Mutations in a two-helix minibinder against EspC

The starting design is a 79-residue minibinder whose two helices lie along a mostly helical surface of the target, the excreted virulence factor EspC (type VII ESX diderm) from Actinoplanes. All structures and binding outcomes described here are computed rather than measured.

Target sequence: MNDQRLRLDPDDTLEGSRSLTAAGEDLTARRNHAGAEIAAATAASPWGRDEYGRSFERQYHPVEQQVLDAWRLIAAHVTDLGEAVAQSVHDNLATDADNAGRLRLHRSRS

Starting design: MKKKKKKISGGLKIIEKLLDRLKEGKELLEDLAVEVVEKGGDEELLEDIVSALRSFRKITKSLVKFLIREERYFKKKKK

Folding the sequences together gives this model.
Amino acid sequence: MNDQRLRLDPDDTLEGSRSLTAAGEDLTARRNHAGAEIAAATAASPWGRDEYGRSFERQYHPVEQQVLDAWRLIAAHVTDLGEAVAQSVHDNLATDADNAGRLRLHRSRS
Amino acid sequence: MKKKKKKISGGLKIIEKLLDRLKEGKELLEDLAVEVVEKGGDEELLEDIVSALRSFRKITKSLVKFLIREERYFKKKKK
Repeated sequence: MNDQRLRLDPDDTLEGSRSLTAAGEDLTARRNHAGAEIAAATAASPWGRDEYGRSFERQYHPVEQQVLDAWRLIAAHVTDLGEAVAQSVHDNLATDADNAGRLRLHRSRS
Repeated sequence: MKKKKKKISGGLKIIEKLLDRLKEGKELLEDLAVEVVEKGGDEELLEDIVSALRSFRKITKSLVKFLIREERYFKKKKK
């Protein structure tokens, strides 16, 4: 057995990875819900159908799309962080198991 | 000037709704950052979450700037 512990507990780190993934997915779900709410509210033509209302919509729509697109990308990045953390932990555990196996085999023969 | 704040166009109400949802998303990211600190996540991970928070605040500020500009437009076009 290694007599020195890892700096981060693998089980706690994997739990942190799942929290990151869940947060990213929750943020994506919130973005989608907000988009659906706005789309439903927009269907009622809240800015009016006159020339002012059409002008407002033309100016607002690109800003809304930029906000929702950036939100989607931020949420995806947080999800990707969770997946990257999980992959790094699995890679480290496989390496540690391989090293421990070599050390035990060597000691057993001695 | 005093009475104009009580009449918000339907378009401004849409922007306010989106701002409310952005605030909820920001709070979710803030809670995540606290969790990472409490569970001993490394500084690179925390910096990535803080960067996501900064980006979230930036899009919120962009929307607020649009709102302020449209309120000024309403004042100039009122006749």

In the middle of the interface, binder L22, F56 and I59 surround target W71. At one end, binder I14, I15 and F66 meet a patch that includes target I38, P46, F56 and Y60. At the other, binder L32, L45 and I49 gather on target L20. Binder R21 and K39 form salt bridges with target E37 and E15, respectively. Each step mutates the best design so far, called the template, and is compared with it.

For the L63→M variant, predicted affinity falls. On helix 2, leucine only grazes target Y60 and V63, whereas the longer methionine lies against target W47, F56 and Y60. The binder also changes pose, so the new packing may come at the expense of the original fit.

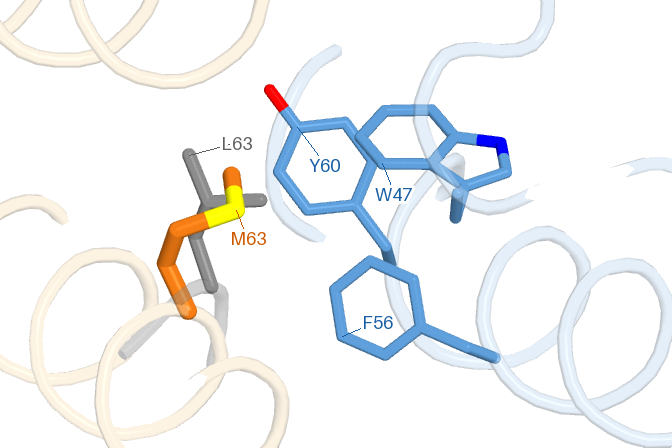
L63→M near target W47, F56 and Y60, with the old binder laid onto the new pose (old side chain gray, new orange, target residues blue). Each close-up shows one of several predicted models, with close polar atoms joined by dashes; the discussion ignores those that don't recur across predictions.

Modelled binding after I49→P is greatly reduced. Isoleucine rests on target L20, while proline meets target L81 instead, and binder L45 also loses target L20. Proline lacks a backbone amide hydrogen and probably distorts helix 2.

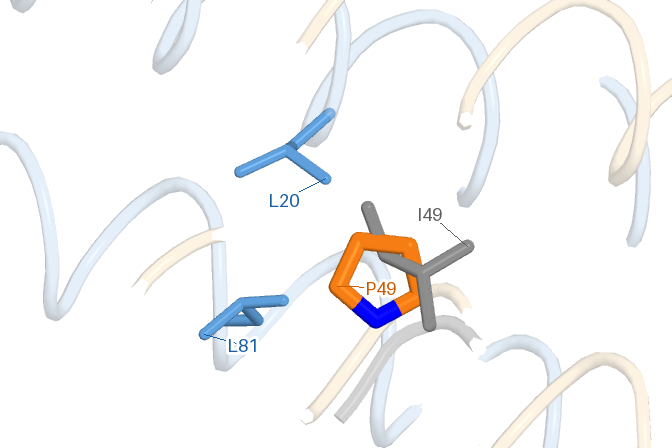
I49→P with target L20 and L81.

F56→R counts as a heavy loser for predicted binding. The binder's phenylalanine sits among target L27, W71 and I74, and with arginine the binder cannot be placed reliably. Burying a charge in this nonpolar site is the likely cost.

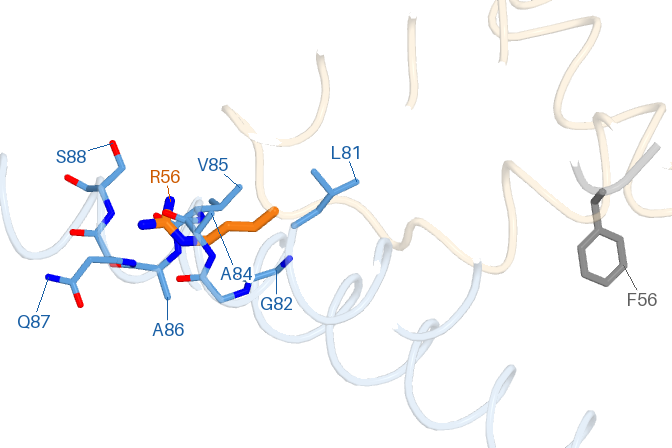
F56→R laid onto the earlier pose, with target residues L81 to S88.

Introduced into the template, L22→V is predicted to be neutral. The shorter side chain on helix 1 keeps target W71 but no longer reaches target V67. Small gains elsewhere, including binder I14 against target T42, may compensate.

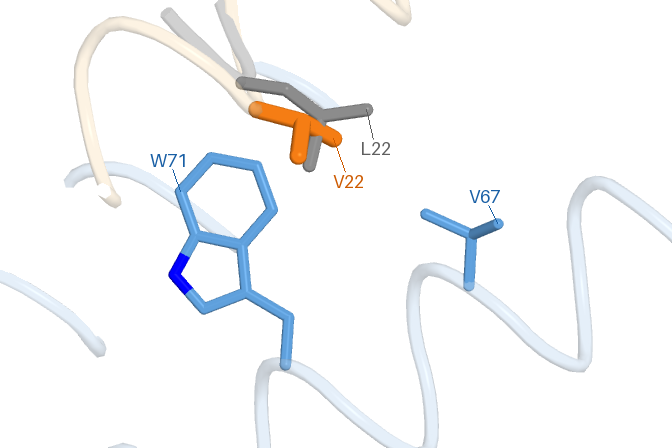
L22→V with target V67 and W71.

The model estimates that L22→S + E24→P + I49→A + A52→E sharply diminishes binding. No dependable pose emerges. The set trims the nonpolar side chains facing target V67, W71 and L20, puts proline into helix 1, and adds a charge near target I74 and V78. Any of these could contribute.

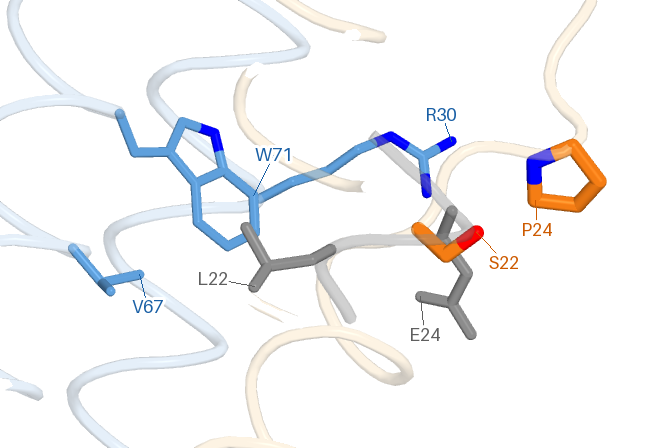
L22→S and E24→P laid onto the earlier pose, with target R30, V67 and W71.

For L29→Q + S55→T + F66→L + E70→H, the predicted strength of binding shrinks greatly. The variant's placement is uncertain. Glutamine puts a polar group where leucine touches target L27, and binder position 66 loses the ring that spans target F56, Q59, Y60 and V63, but this step cannot apportion the blame.

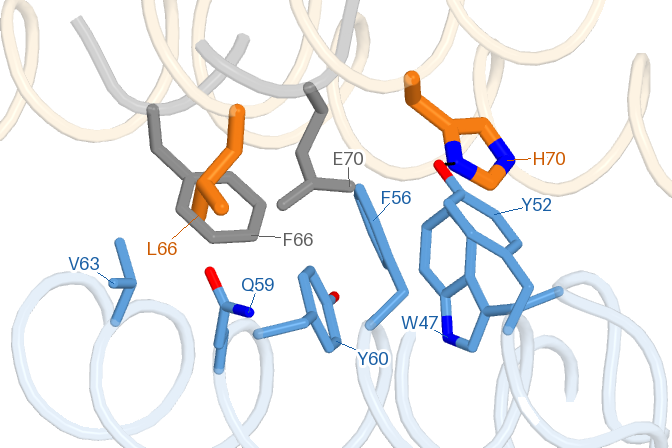
F66→L and E70→H with target W47, Y52, F56, Q59, Y60 and V63.

For E70→H alone, predicted affinity rises. Glutamate on helix 2 simply leans on target F56, whereas histidine hydrogen-bonds to target Q59, and binder Y73 now reaches target F56. A largely uncharged ring may suit this aromatic edge better than a carboxylate. The variant becomes the template.

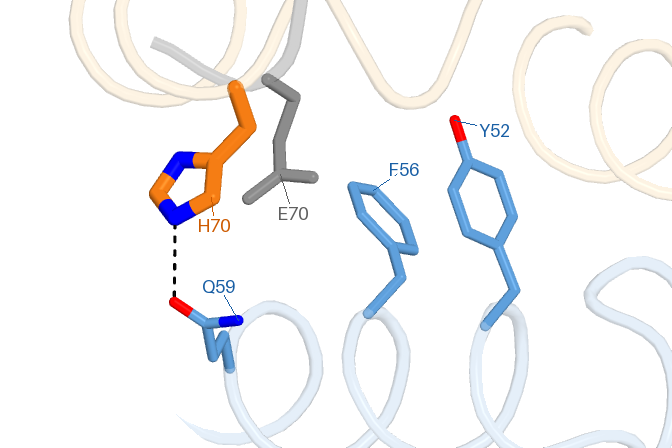
E70→H with target Y52, F56 and Q59.

After K7→Q + L22→M + E35→P + D42→S, computed binding is much weaker. Binder Q7 keeps target G48, and M22 keeps target V67 and W71. However, P35 gives up the hydrogen bond to target S19, and S42 in the binder's loop loses aspartate's hold on target Q4 and R5. These losses and a proline in helix 1 are plausible causes.

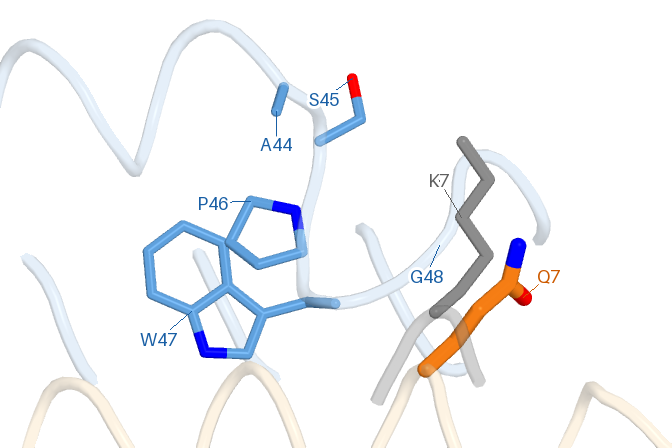
K7→Q with target A44, S45, P46, W47 and G48.

L29→M + A52→F + Y73→W + F74→L rates as a major loser in the predictions. The binder adopts another pose, with M29 and F52 both against target W71 and I74, while its positions 73 and 74 let go of target F56. Added bulk may force the shift, though no single mutation is isolated.

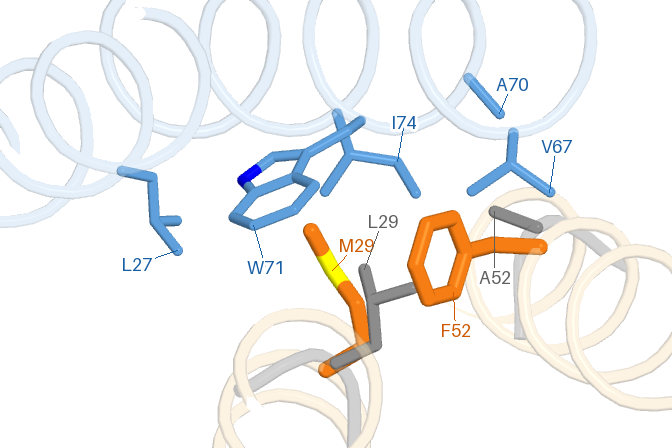
A52→F and L29→M, with the old binder laid onto the new pose, near target L27, V67, A70, W71 and I74.

K7→N is a neutral change for modelled binding. Lysine in this binder loop touches target G48, and asparagine only brushes target P46 and G48. The peripheral contact appears to contribute little.

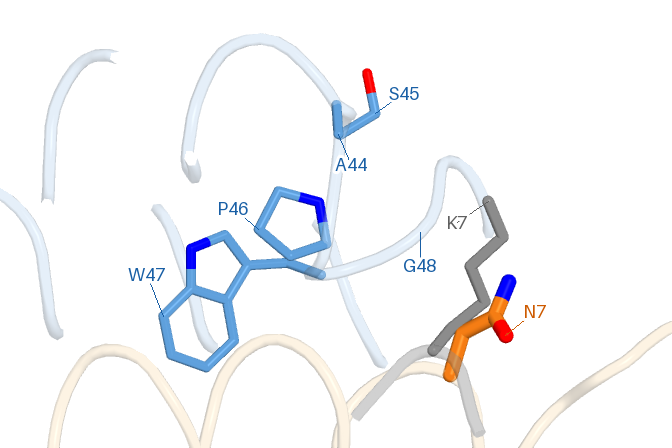
K7→N with target A44, S45, P46, W47 and G48.

By the model's estimate, L29→S + L32→H + F74→H + K75→M weakens binding severely. The binder finds no reliable position. Binder K75 has no stable contact to lose, but the other mutations put polar groups in place of nonpolar ones facing target L27, L20, A23 and F56, which probably erodes the packing.

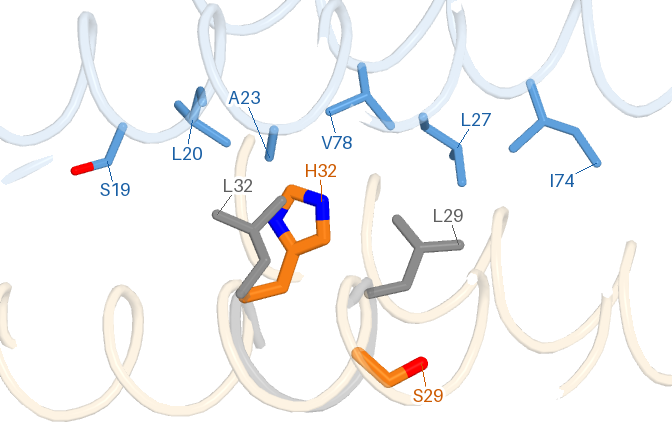
L32→H and L29→S laid onto the earlier pose, with target S19, L20, A23, L27, I74 and V78.

With K7→N + L28→R + L45→I + A52→D, the predicted strength of binding grows. Like the leucine it replaces, binder R28 lies along target A23 and D26, but it adds a salt bridge to D26. Binder D52 packs against target I74 and H77 and hydrogen-bonds to H77, where alanine hardly reached the target. Meanwhile, binder I45 retains only target L20, N7 makes no lasting contact, and the salt bridge from binder E24 to target R30 disappears. The new polar pairs may outweigh these losses, although neither is tested alone. All four mutations enter the template.

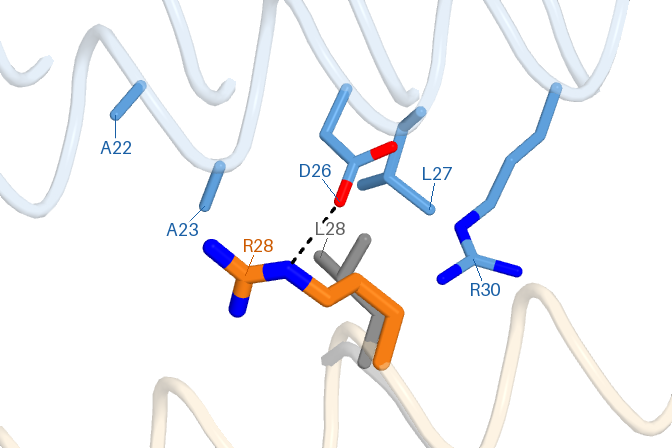
L28→R with target A22, A23, D26, L27 and R30.

For the S55→T variant, predicted affinity stays level. Both small hydroxyl side chains rest on target I74 from helix 2, and the extra methyl group appears to fit without benefit.

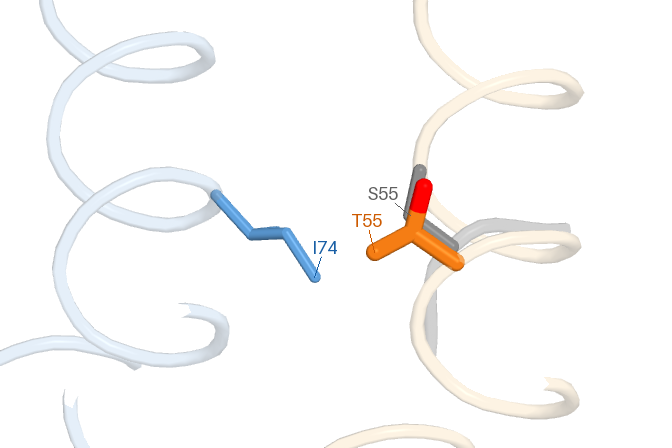
S55→T with target I74.

Modelled binding after G41→I is essentially unchanged. Glycine in the connecting loop has no stable partner, while isoleucine reaches target G16. That gain may be offset by binder L18 and L29 losing target V67 and L27, respectively.

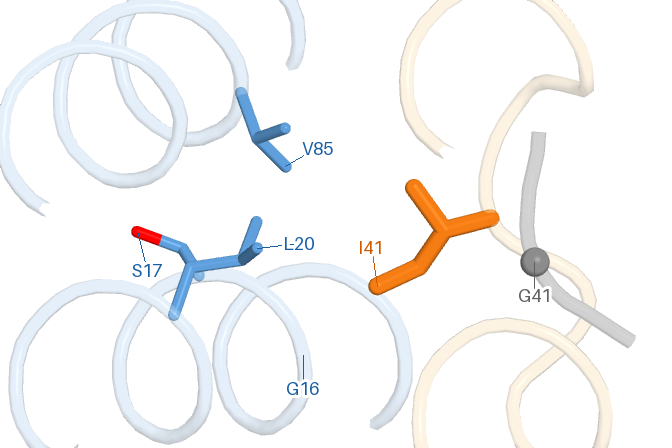
G41→I with target G16, S17, L20 and V85.

I14→V + L29→Q + F66→L + H70→E is predicted to be a substantial loser. No trustworthy pose results. The set shortens the side chain facing target I38 and P46 and removes the histidine that bonds to target Q59. It also shares L29→Q and F66→L with an earlier failed set, which casts suspicion on that pair without separating them.

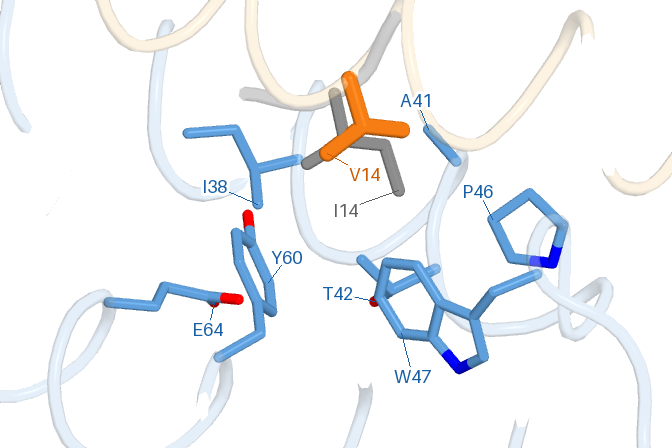
I14→V with target I38, A41, T42, P46, W47, Y60 and E64.

Introduced alone, I14→V is neutral for predicted binding. Valine on helix 1 loses target T42 but keeps target I38, A41, P46 and W47. This mutation by itself is therefore unlikely to explain the preceding drop.

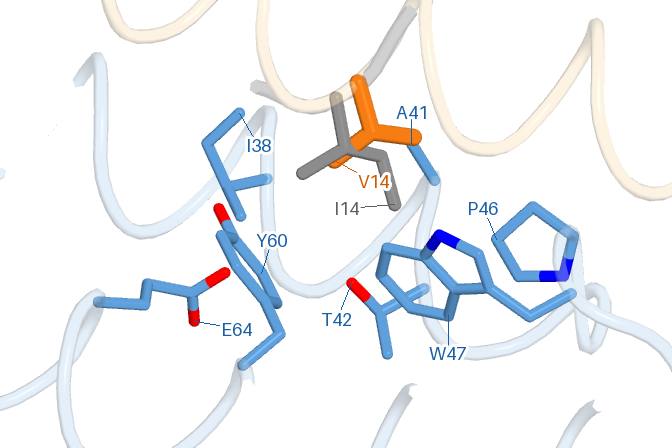
I14→V with target I38, A41, T42, P46, W47, Y60 and E64.

The model estimates that E35→K makes little difference to binding. Glutamate on helix 1 hydrogen-bonds to target S19, which lysine scarcely touches. The bond seems dispensable, so its loss is a weak explanation for the earlier result with proline here.

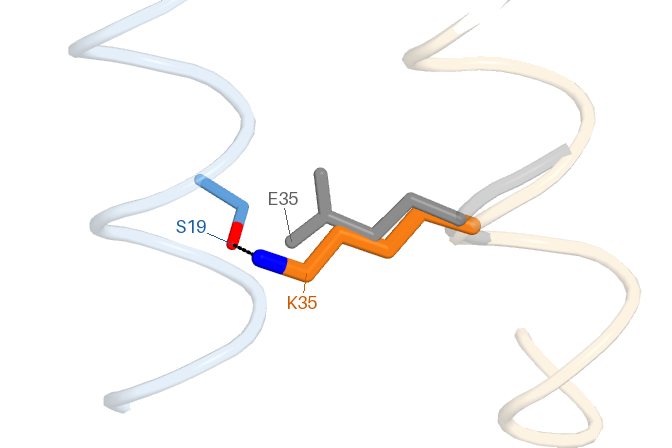
E35→K with target S19.

For I14→V + L22→F + D48→E + Y73→K, the predicted strength of binding persists. Binder F22 keeps target V67 and W71, V14 shifts to target T42, W47 and Y60, and E48 adds a hydrogen bond to target H77. Binder K73 loses tyrosine's contacts with target F56 and Q59, and the backbone hydrogen bond between binder G11 and target P46 is lost. Gains and losses may cancel, and the template is retained.

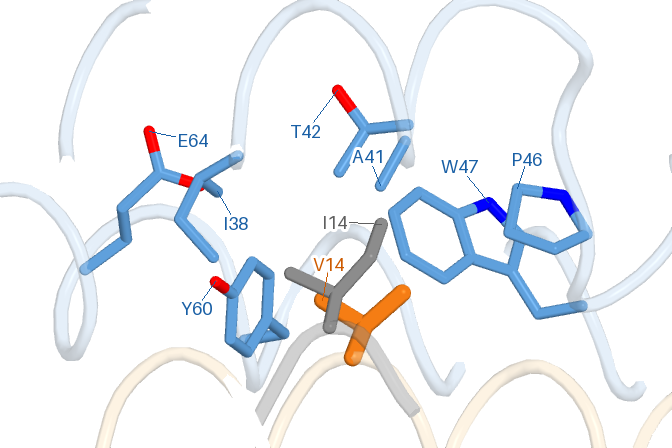
I14→V with target I38, A41, T42, P46, W47, Y60 and E64.

The best design is the starting sequence with K7→N + L28→R + L45→I + A52→D + E70→H. It is predicted to bind better than the start, and its interface is modelled with confidence.

Final design: MKKKKKNISGGLKIIEKLLDRLKEGKERLEDLAVEVVEKGGDEEILEDIVSDLRSFRKITKSLVKFLIRHERYFKKKKK

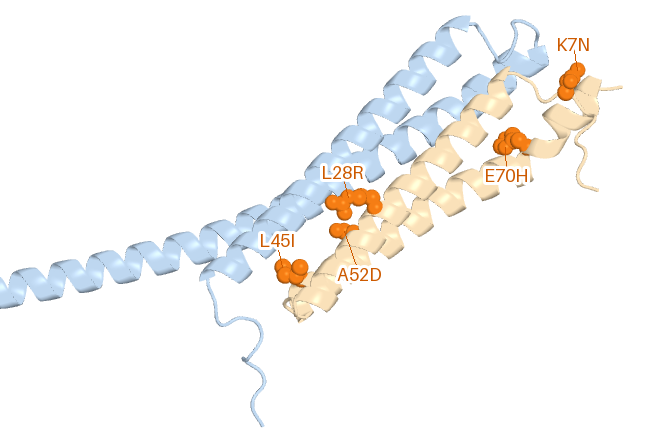
The final complex, with the target pale blue, the binder pale orange and side chains that differ from the start as orange spheres.

Against this target, the predictions favor a nonpolar core bordered by matched polar groups. Binder F56 and I59 cover the area around target W71, and binder position 22 accepts leucine, valine or, within a larger set, phenylalanine. Binder position 14 takes isoleucine or valine against target I38 and P46. Binder L29, L32 and F66 also seem worth keeping, though that evidence comes only from combined mutations.

At the border, the predictions favor histidine at binder position 70 for target Q59 and, as part of one set, arginine at 28 for target D26 and aspartate at 52 for target H77. Binder positions 7, 35, 41 and 55 each tolerate the single substitution tried. The changes to avoid are arginine at binder position 56, proline within the helices, polar replacement of several nonpolar contact residues at once, and larger side chains that accompany a shift in pose, such as methionine at 63.